Scientist: How does a nanobody grip a surface that mixes charged side chains, oily groups and the exposed backbone of a strand? Our target is a KTSC domain-containing protein from Mesorhizobium.

Target sequence: MPSTSIRKTEYDPDRRILSVWFVATGKRYEFEGVPPETFAAFRAAFAKGRYFNDHIRNNFRYHLVASDSDPG

Starting nanobody: ELQLVESGGGLVQAGGSLTVSCAASGRLSGADQLGWSRQAPGKERELVAGITKGGRTIYADTVKGRFTISRDNAKNTLYLQMNSLKPEDTAMYYCAAQNRQTRYSFDDYWGQGTQVTVSG

Modelled complex:
């Protein structure tokens, strides 16, 4: 992930999946096993990119969400 | 959709002062958090200053006492007053806003940036 500027964030508390869309690529990444308290701290942080880098980026498994597997 | 446009950047000598502004296409009073971030060449974007809807402010340690964030909801504009500028303050300065959509989601809006260059 070359940029930490975040465009959008969504959290699924039932599945503990955090979705983050980055400004530079527009790509969505899903982070697995993110505790609700981690999301709450992320939500409260002013420096979201810094919080993400310090507490999320390297602490949870993640994958790029394919925008569409349809050939289109 | 909130659009943000920064202005007021330029070349200034070390020790000088500069104000950058961020004009918004939507209501800034509705944003939960507003702020200024900067990115110098070869460095990651870093938060410089932030202000909440309720008026609480924060500053990066590197700018405390020199920079002041403020907003004017009537003019729908966010400001950053920069005093005692140093060459290490040289960066592209970005305005940002965060709007809550639900308890579990946020939208972040960013401007295109305005360049501040401090010489000397």
């Amino acid at each position: 992930m070359p940029s930490t500027s975040i465009r959008k964030t969504e959290y699924d508390p039932d599945r503990r999946i955090l979705s983050v869309w980055f400004v530079a690529t527009g790509k969505r990444y899903e982070f697995e096993g993110v505790p609700p308290e981690t999301f709450a701290a992320f939500r409260a942080a002013f420096a979201k990119g810094r919080y993400f880098n310090d507490h999320i980026r390297n602490n949870f498994r993640y994958h790029l969400v394919a925008s569409d597997s349809d050939p289109g | 959709e909130l659009q943000l446009v920064e202005s007021g950047g330029g070349l200034v000598q070390a020790g000088g002062s500069l104000t950058v502004s961020c004009a918004a296409s939507g209501r800034l009073s509705g944003a939960d958090q507003l702020g200024w971030s900067r990115q110098a060449p070869g460095k990651e974007r870093e938060l410089v200053a932030g202000i909440t809807k309720g008026g609480r402010t924060i500053y990066a340690d590197t700018v405390k006492g020199r920079f002041t964030i403020s907003r004017d909801n009537a003019k729908n504009t966010l400001y950053l007053q920069m005093n005692s500028l140093k060459p290490e303050d040289t960066a592209m300065y970005y305005c940002a806003a965060q709007n809550r959509q639900t308890r579990y989601s946020f939208d972040d809006y960013w401007g295109q940036g305005t360049q501040v260059t401090v010489s000397g």

Colleague: Each of those groups sheds water on binding and needs a suitable partner in exchange. Every structure here, and every gain, loss or tie, is computed rather than measured. Numbering runs sequentially along each chain, without an antibody scheme, and each variant is built on and compared with the best design so far, the incumbent.

Scientist: What does R100D do, in the binder's CDR3 loop?

Colleague: Predicted affinity rises, and the mutation is kept. R100 lies against target R43, putting like charges together. Aspartate still touches R43 and forms a salt bridge with it, so the gain probably comes from turning repulsion into attraction. Binder Q98 also gains a hydrogen bond to the R43 backbone, although binder D108 loses touch with target I6.

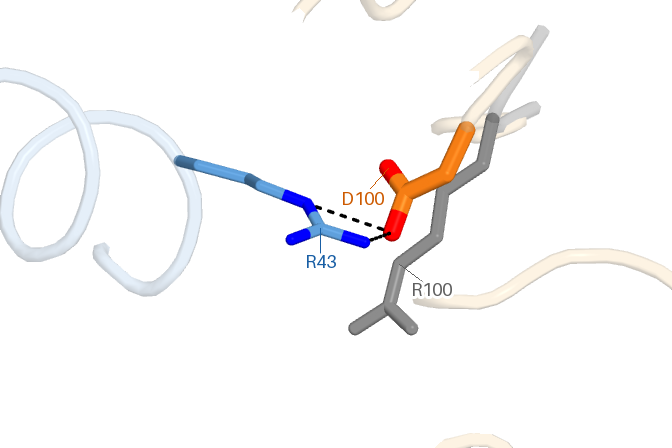
R100D beside target R43, with the old side chain gray, the new one orange and the target blue. Throughout, dashed lines are the polar contacts of just the one model drawn; only those that persist from model to model count as bonds in the text.

Scientist: And Q33F, in CDR1?

Colleague: Predicted affinity falls sharply. The glutamine rests against target F46 and hydrogen-bonds to target K48 and the backbone of A44. A phenyl ring cannot make those bonds, which may explain the loss, but the variant has no reliable modelled placement to inspect.

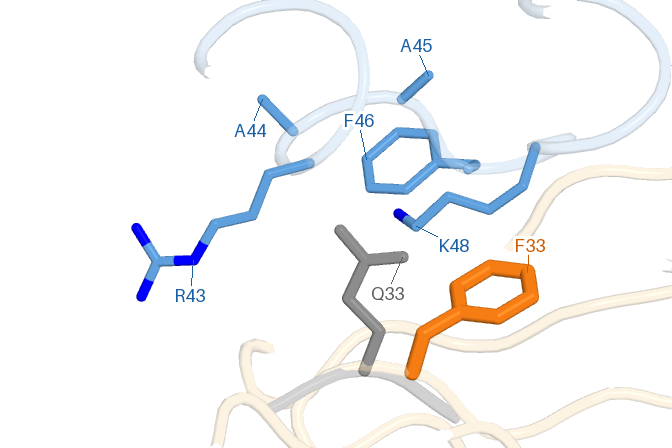
Q33F with target R43, A44, A45, F46 and K48.

Scientist: What about F106L, in CDR3?

Colleague: It is less likely to bind, by the model. F106 pairs its backbone with target T9 and nestles among T9, F39, F42, R43 and K48. Leucine keeps the backbone bond but loses the packing against T9 and F39, suggesting that it underfills this pocket. Binder Q98, D100 and S105 lose contacts too.

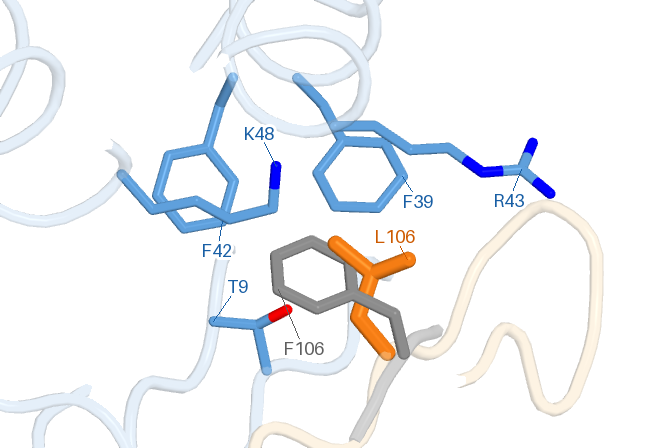
F106L among target T9, F39, F42, R43 and K48.

Scientist: How does S105G fare, next door?

Colleague: Predicted affinity falls. Serine leans on target E10, whereas glycine only grazes it and its surroundings. Glycine may also loosen the loop. A new hydrogen bond from the backbone of binder T102 to target R43 does not make up the difference.

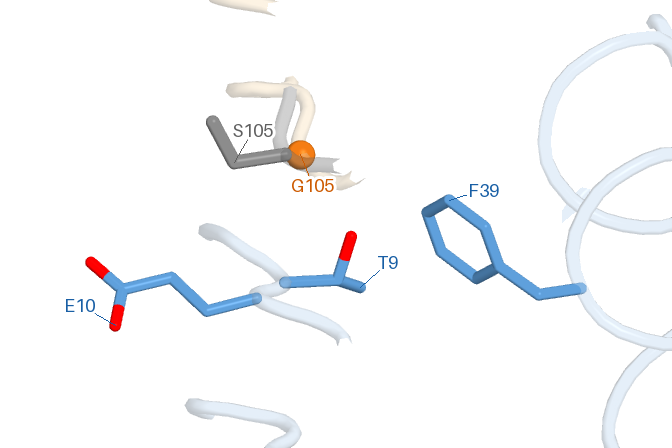
S105G near target T9, E10 and F39.

Scientist: What happens with Q33Y?

Colleague: The model makes it far less likely to bind, and gives it no dependable arrangement on the target. Even with a hydroxyl, a bulky ring seems unable to replace glutamine's bonds to target A44 and K48.

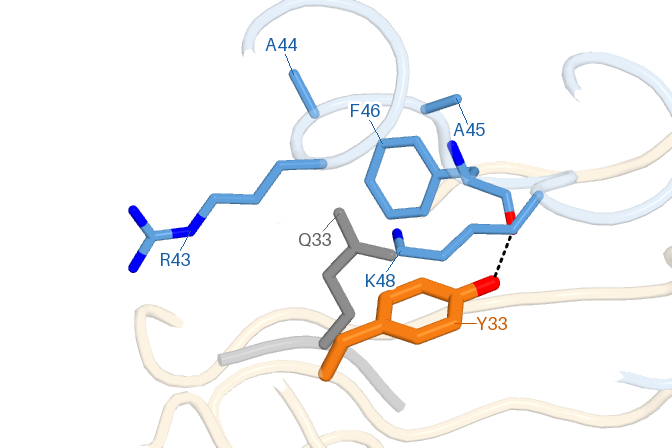
Q33Y with target R43, A44, A45, F46 and K48.

Scientist: And I58Y, in CDR2?

Colleague: Predicted affinity rises, so I58Y joins R100D in the incumbent. Both side chains contact target F46, and the contacts alone don't explain the gain. Plausibly, tyrosine offers that ring a broader, aromatic face.

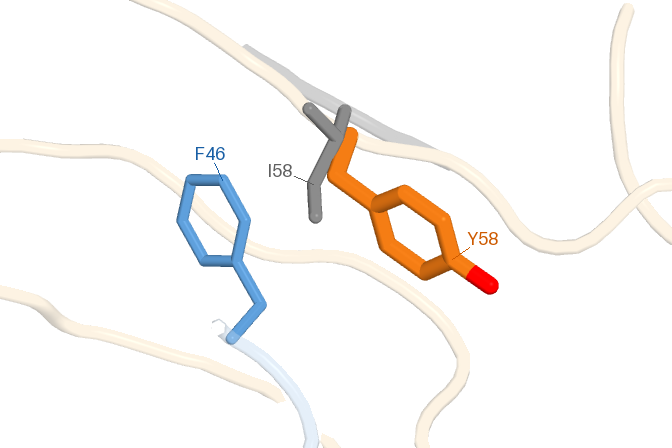
I58Y beside target F46.

Scientist: What does Q33R do?

Colleague: Predicted affinity falls. Arginine retains the contact with target F46 and a hydrogen bond to the R43 backbone, which glutamine also makes in this incumbent. But it loses the A44 bond and brings positive charge near target K48. Those costs apparently outweigh new contacts from binder Q98 and T102.

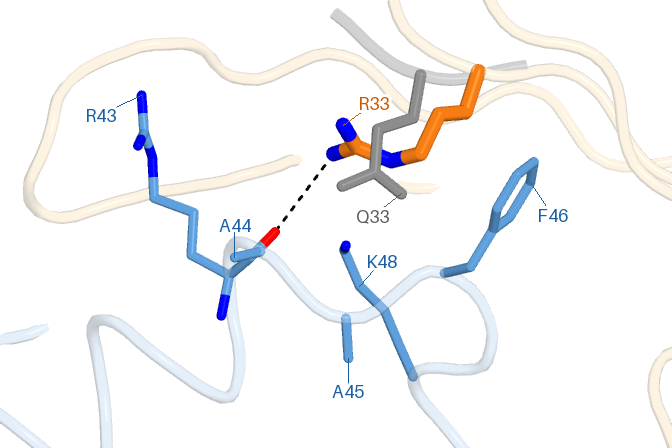
Q33R with target R43, A44, A45, F46 and K48.

Scientist: How about I51D, in CDR2?

Colleague: By the model, binding becomes less likely. Either residue only brushes target F46, but binder Q33 loses its contact with that ring. The effect may be indirect: this isoleucine usually faces into a nanobody's fold, where a charge could unsettle the loops.

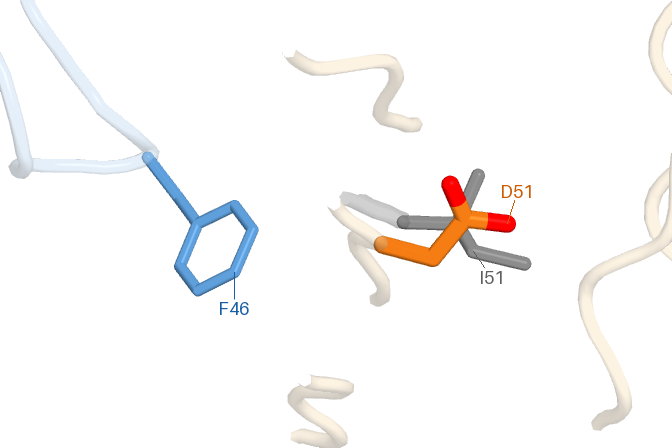
I51D near target F46.

Scientist: And D107E, in CDR3?

Colleague: Predicted affinity falls. Aspartate hardly reaches target R7 and K8, while the longer glutamate lies against K8. That looks favorable, so the contacts don't account for the result.

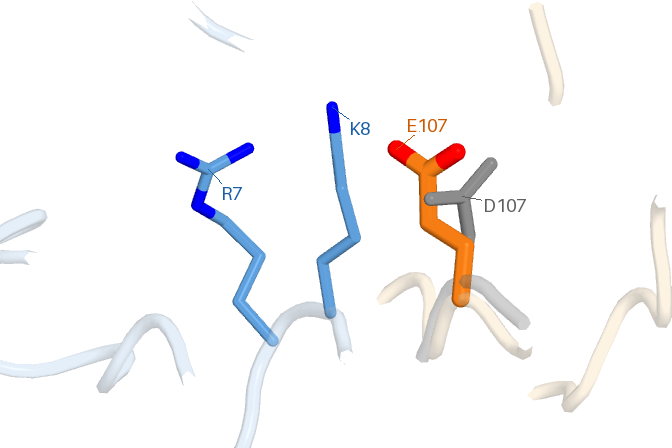
D107E near target R7 and K8.

Scientist: What about D107T?

Colleague: It too lowers predicted affinity. Threonine stays at the fringe of target R7 and K8, and binder D108 stops packing against R7. Since glutamate keeps the charge and threonine stays short, the position may prefer aspartate's combination of the two.

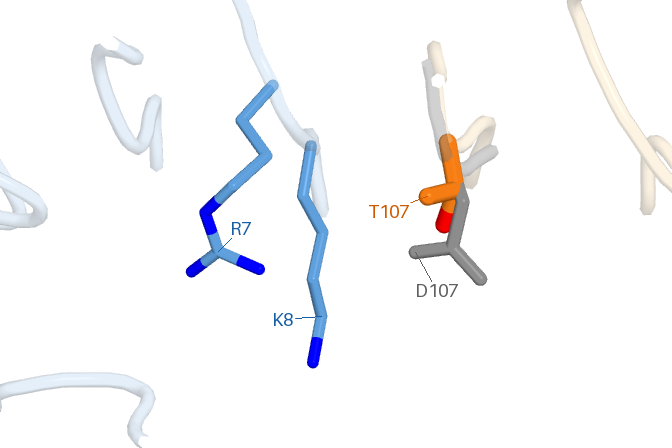
D107T near target R7 and K8.

Scientist: What comes of N99Y, also in CDR3?

Colleague: This variant is more likely to bind, by the model, and becomes the incumbent. Neither residue makes a lasting contact with the target, but the backbone of binder F106 gains a further hydrogen bond to target T9. Tyrosine might help shape the loop, though that is only an inference.

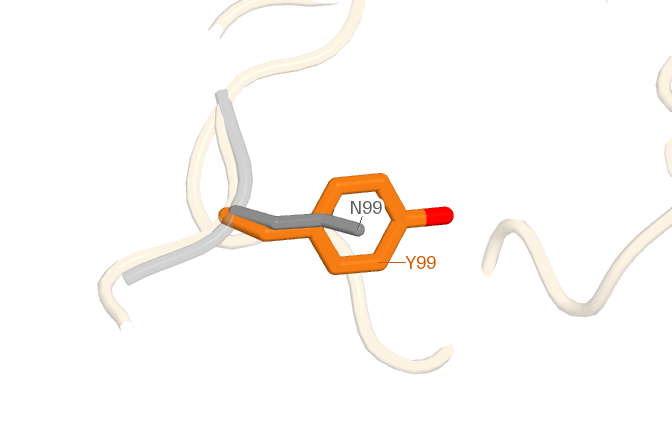
N99Y, with no target residue close enough to be drawn.

Scientist: And D108I, further along that loop?

Colleague: Predicted affinity rises, and D108I is carried forward. The backbone bond with target R7 persists, while the packing shifts from R7 to target I6 and K48. Isoleucine probably suits the hydrocarbon of I6 and the long stem of the lysine, which is oily despite its charged tip.

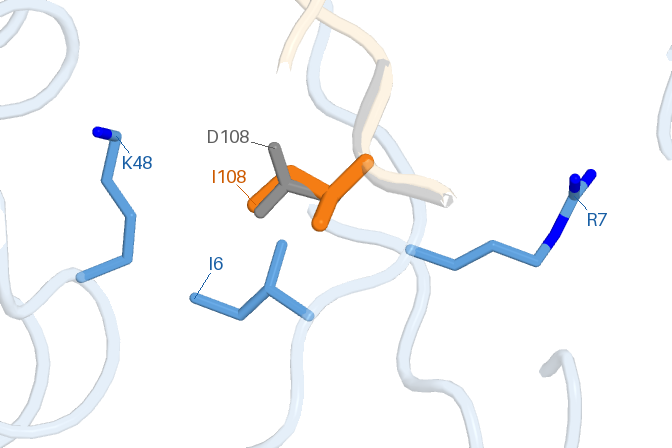
D108I with target I6, R7 and K48.

Scientist: What does R56F do, in CDR2?

Colleague: Predicted affinity is about the same, so the incumbent stays. Both side chains merely skim target F46, probably too lightly for their chemistry to matter.

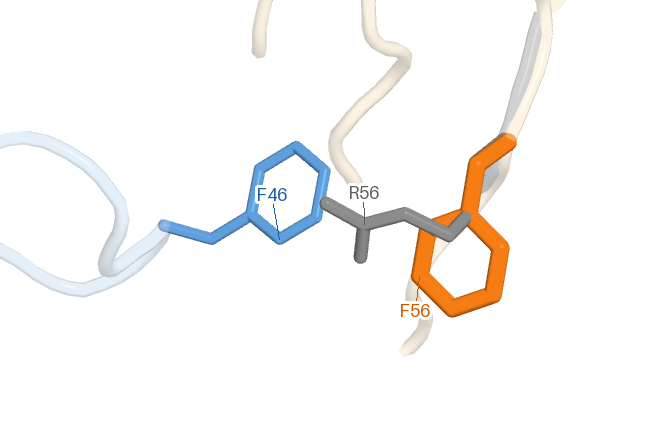
R56F near target F46.

Scientist: How does F106L fare on the present incumbent?

Colleague: Predicted affinity falls again. Leucine keeps the backbone pairing with target T9 and touches R43, but gives up the additional T9 hydrogen bond and the packing against T9, F39, F42 and K48. The preference for phenylalanine holds in both backgrounds.

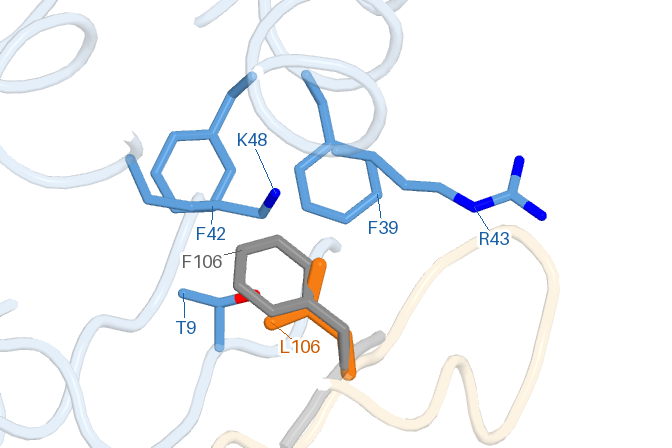
F106L among target T9, F39, F42, R43 and K48.

Scientist: And I51F?

Colleague: The model finds it about as likely to bind, and it is not kept. Contact with target F46 remains marginal, though binder Q33 gains a bond to the backbone of target A45. Taken with I51D, this suggests that hydrophobic character matters more here than exact shape.

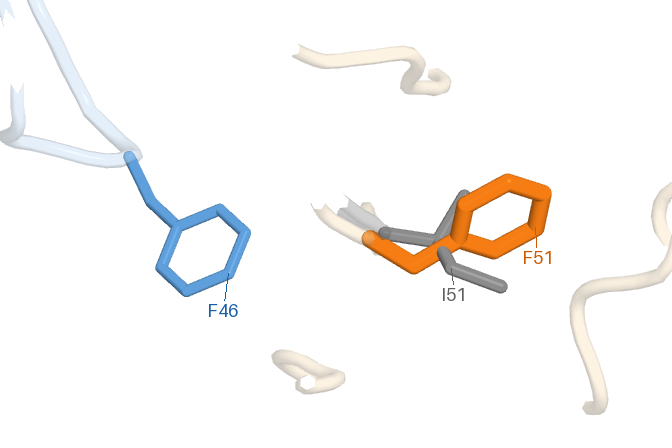
I51F near target F46.

Scientist: What about its neighbor, T52M?

Colleague: Predicted affinity holds roughly level, and threonine stays. Methionine sits against target F46 just as threonine does. Binder Q33 gains a bond to the backbone of target R43, without evident benefit.

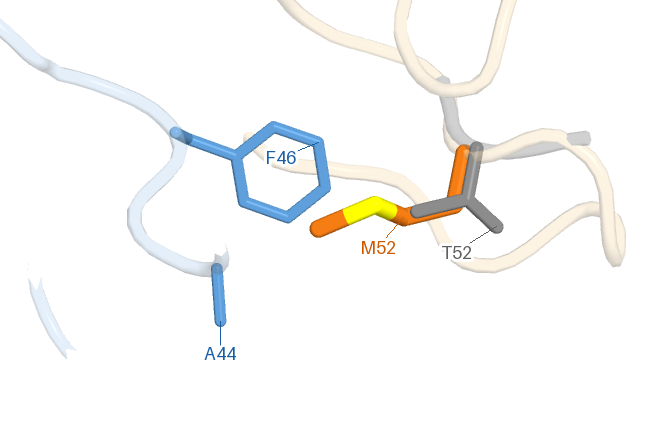
T52M with target A44 and F46.

Scientist: What happens with F106E?

Colleague: Predicted affinity falls steeply. Glutamate keeps the backbone pairing with target T9, hydrogen-bonds to that residue, touches R43 and even forms a salt bridge with K48. But the ring's packing against T9, F39, F42 and K48 is gone, and binder Q33 loses its bond to K48. A salt bridge probably cannot repay the cost of placing a charge in a largely oily pocket.

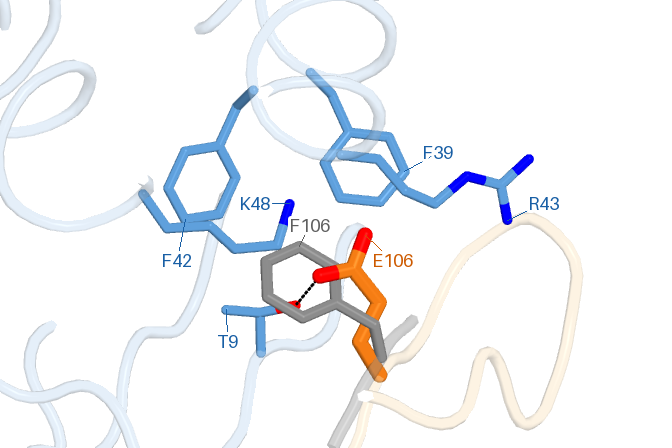
F106E among target T9, F39, F42, R43 and K48.

Scientist: And I108V?

Colleague: There is little change in predicted affinity, so isoleucine remains. Valine preserves the backbone bond with target R7 but loses the contacts with I6 and K48. That tempers the explanation for D108I: those contacts seem dispensable, and the gain may owe more to replacing aspartate with an uncharged, beta-branched residue suited to a strand.

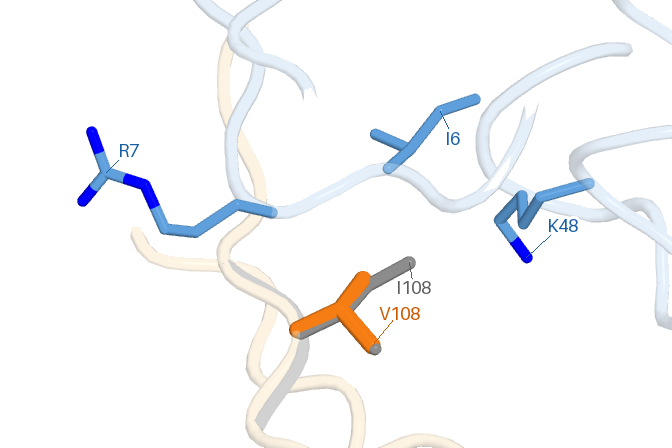
I108V with target I6, R7 and K48.

Scientist: Which design is best overall?

Colleague: The one carrying I58Y/N99Y/R100D/D108I. Its predicted affinity is far above that of the starting nanobody, and its interface is modelled with confidence.

Final sequence: ELQLVESGGGLVQAGGSLTVSCAASGRLSGADQLGWSRQAPGKERELVAGITKGGRTYYADTVKGRFTISRDNAKNTLYLQMNSLKPEDTAMYYCAAQYDQTRYSFDIYWGQGTQVTVSG

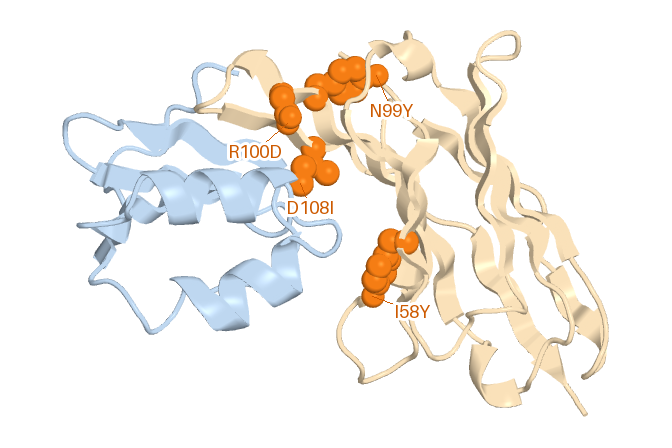
The final complex, with the target pale blue, the binder pale orange and the side chains of I58Y/N99Y/R100D/D108I as orange spheres.

Scientist: So what does this target want from a binder?

Colleague: The predictions favor a CDR3 that runs along the target's strand, with binder Y104, F106 and I108 pairing backbone to backbone with target Y11, T9 and R7. Framework W110 extends that grip to target I6 and V23. Along this stretch of the binder, they favor serine over glycine at 105, phenylalanine in the pocket at 106, aspartate at 107, and isoleucine or valine at 108.

Elsewhere they favor aspartate at binder position 100, opposite target R43, and glutamine at 33, bonding to target K48 and the A44 backbone. Binder Q98 adds bonds to R43 and K48. Tyrosine at 58 joins binder L47 and T52 around target F46, while tyrosine at 99 seems to help indirectly.

On the binder, they argue against positive charge at 33 or 100, aromatic rings at 33, leucine and especially glutamate at 106, and aspartate in place of the hydrophobic residue at 51.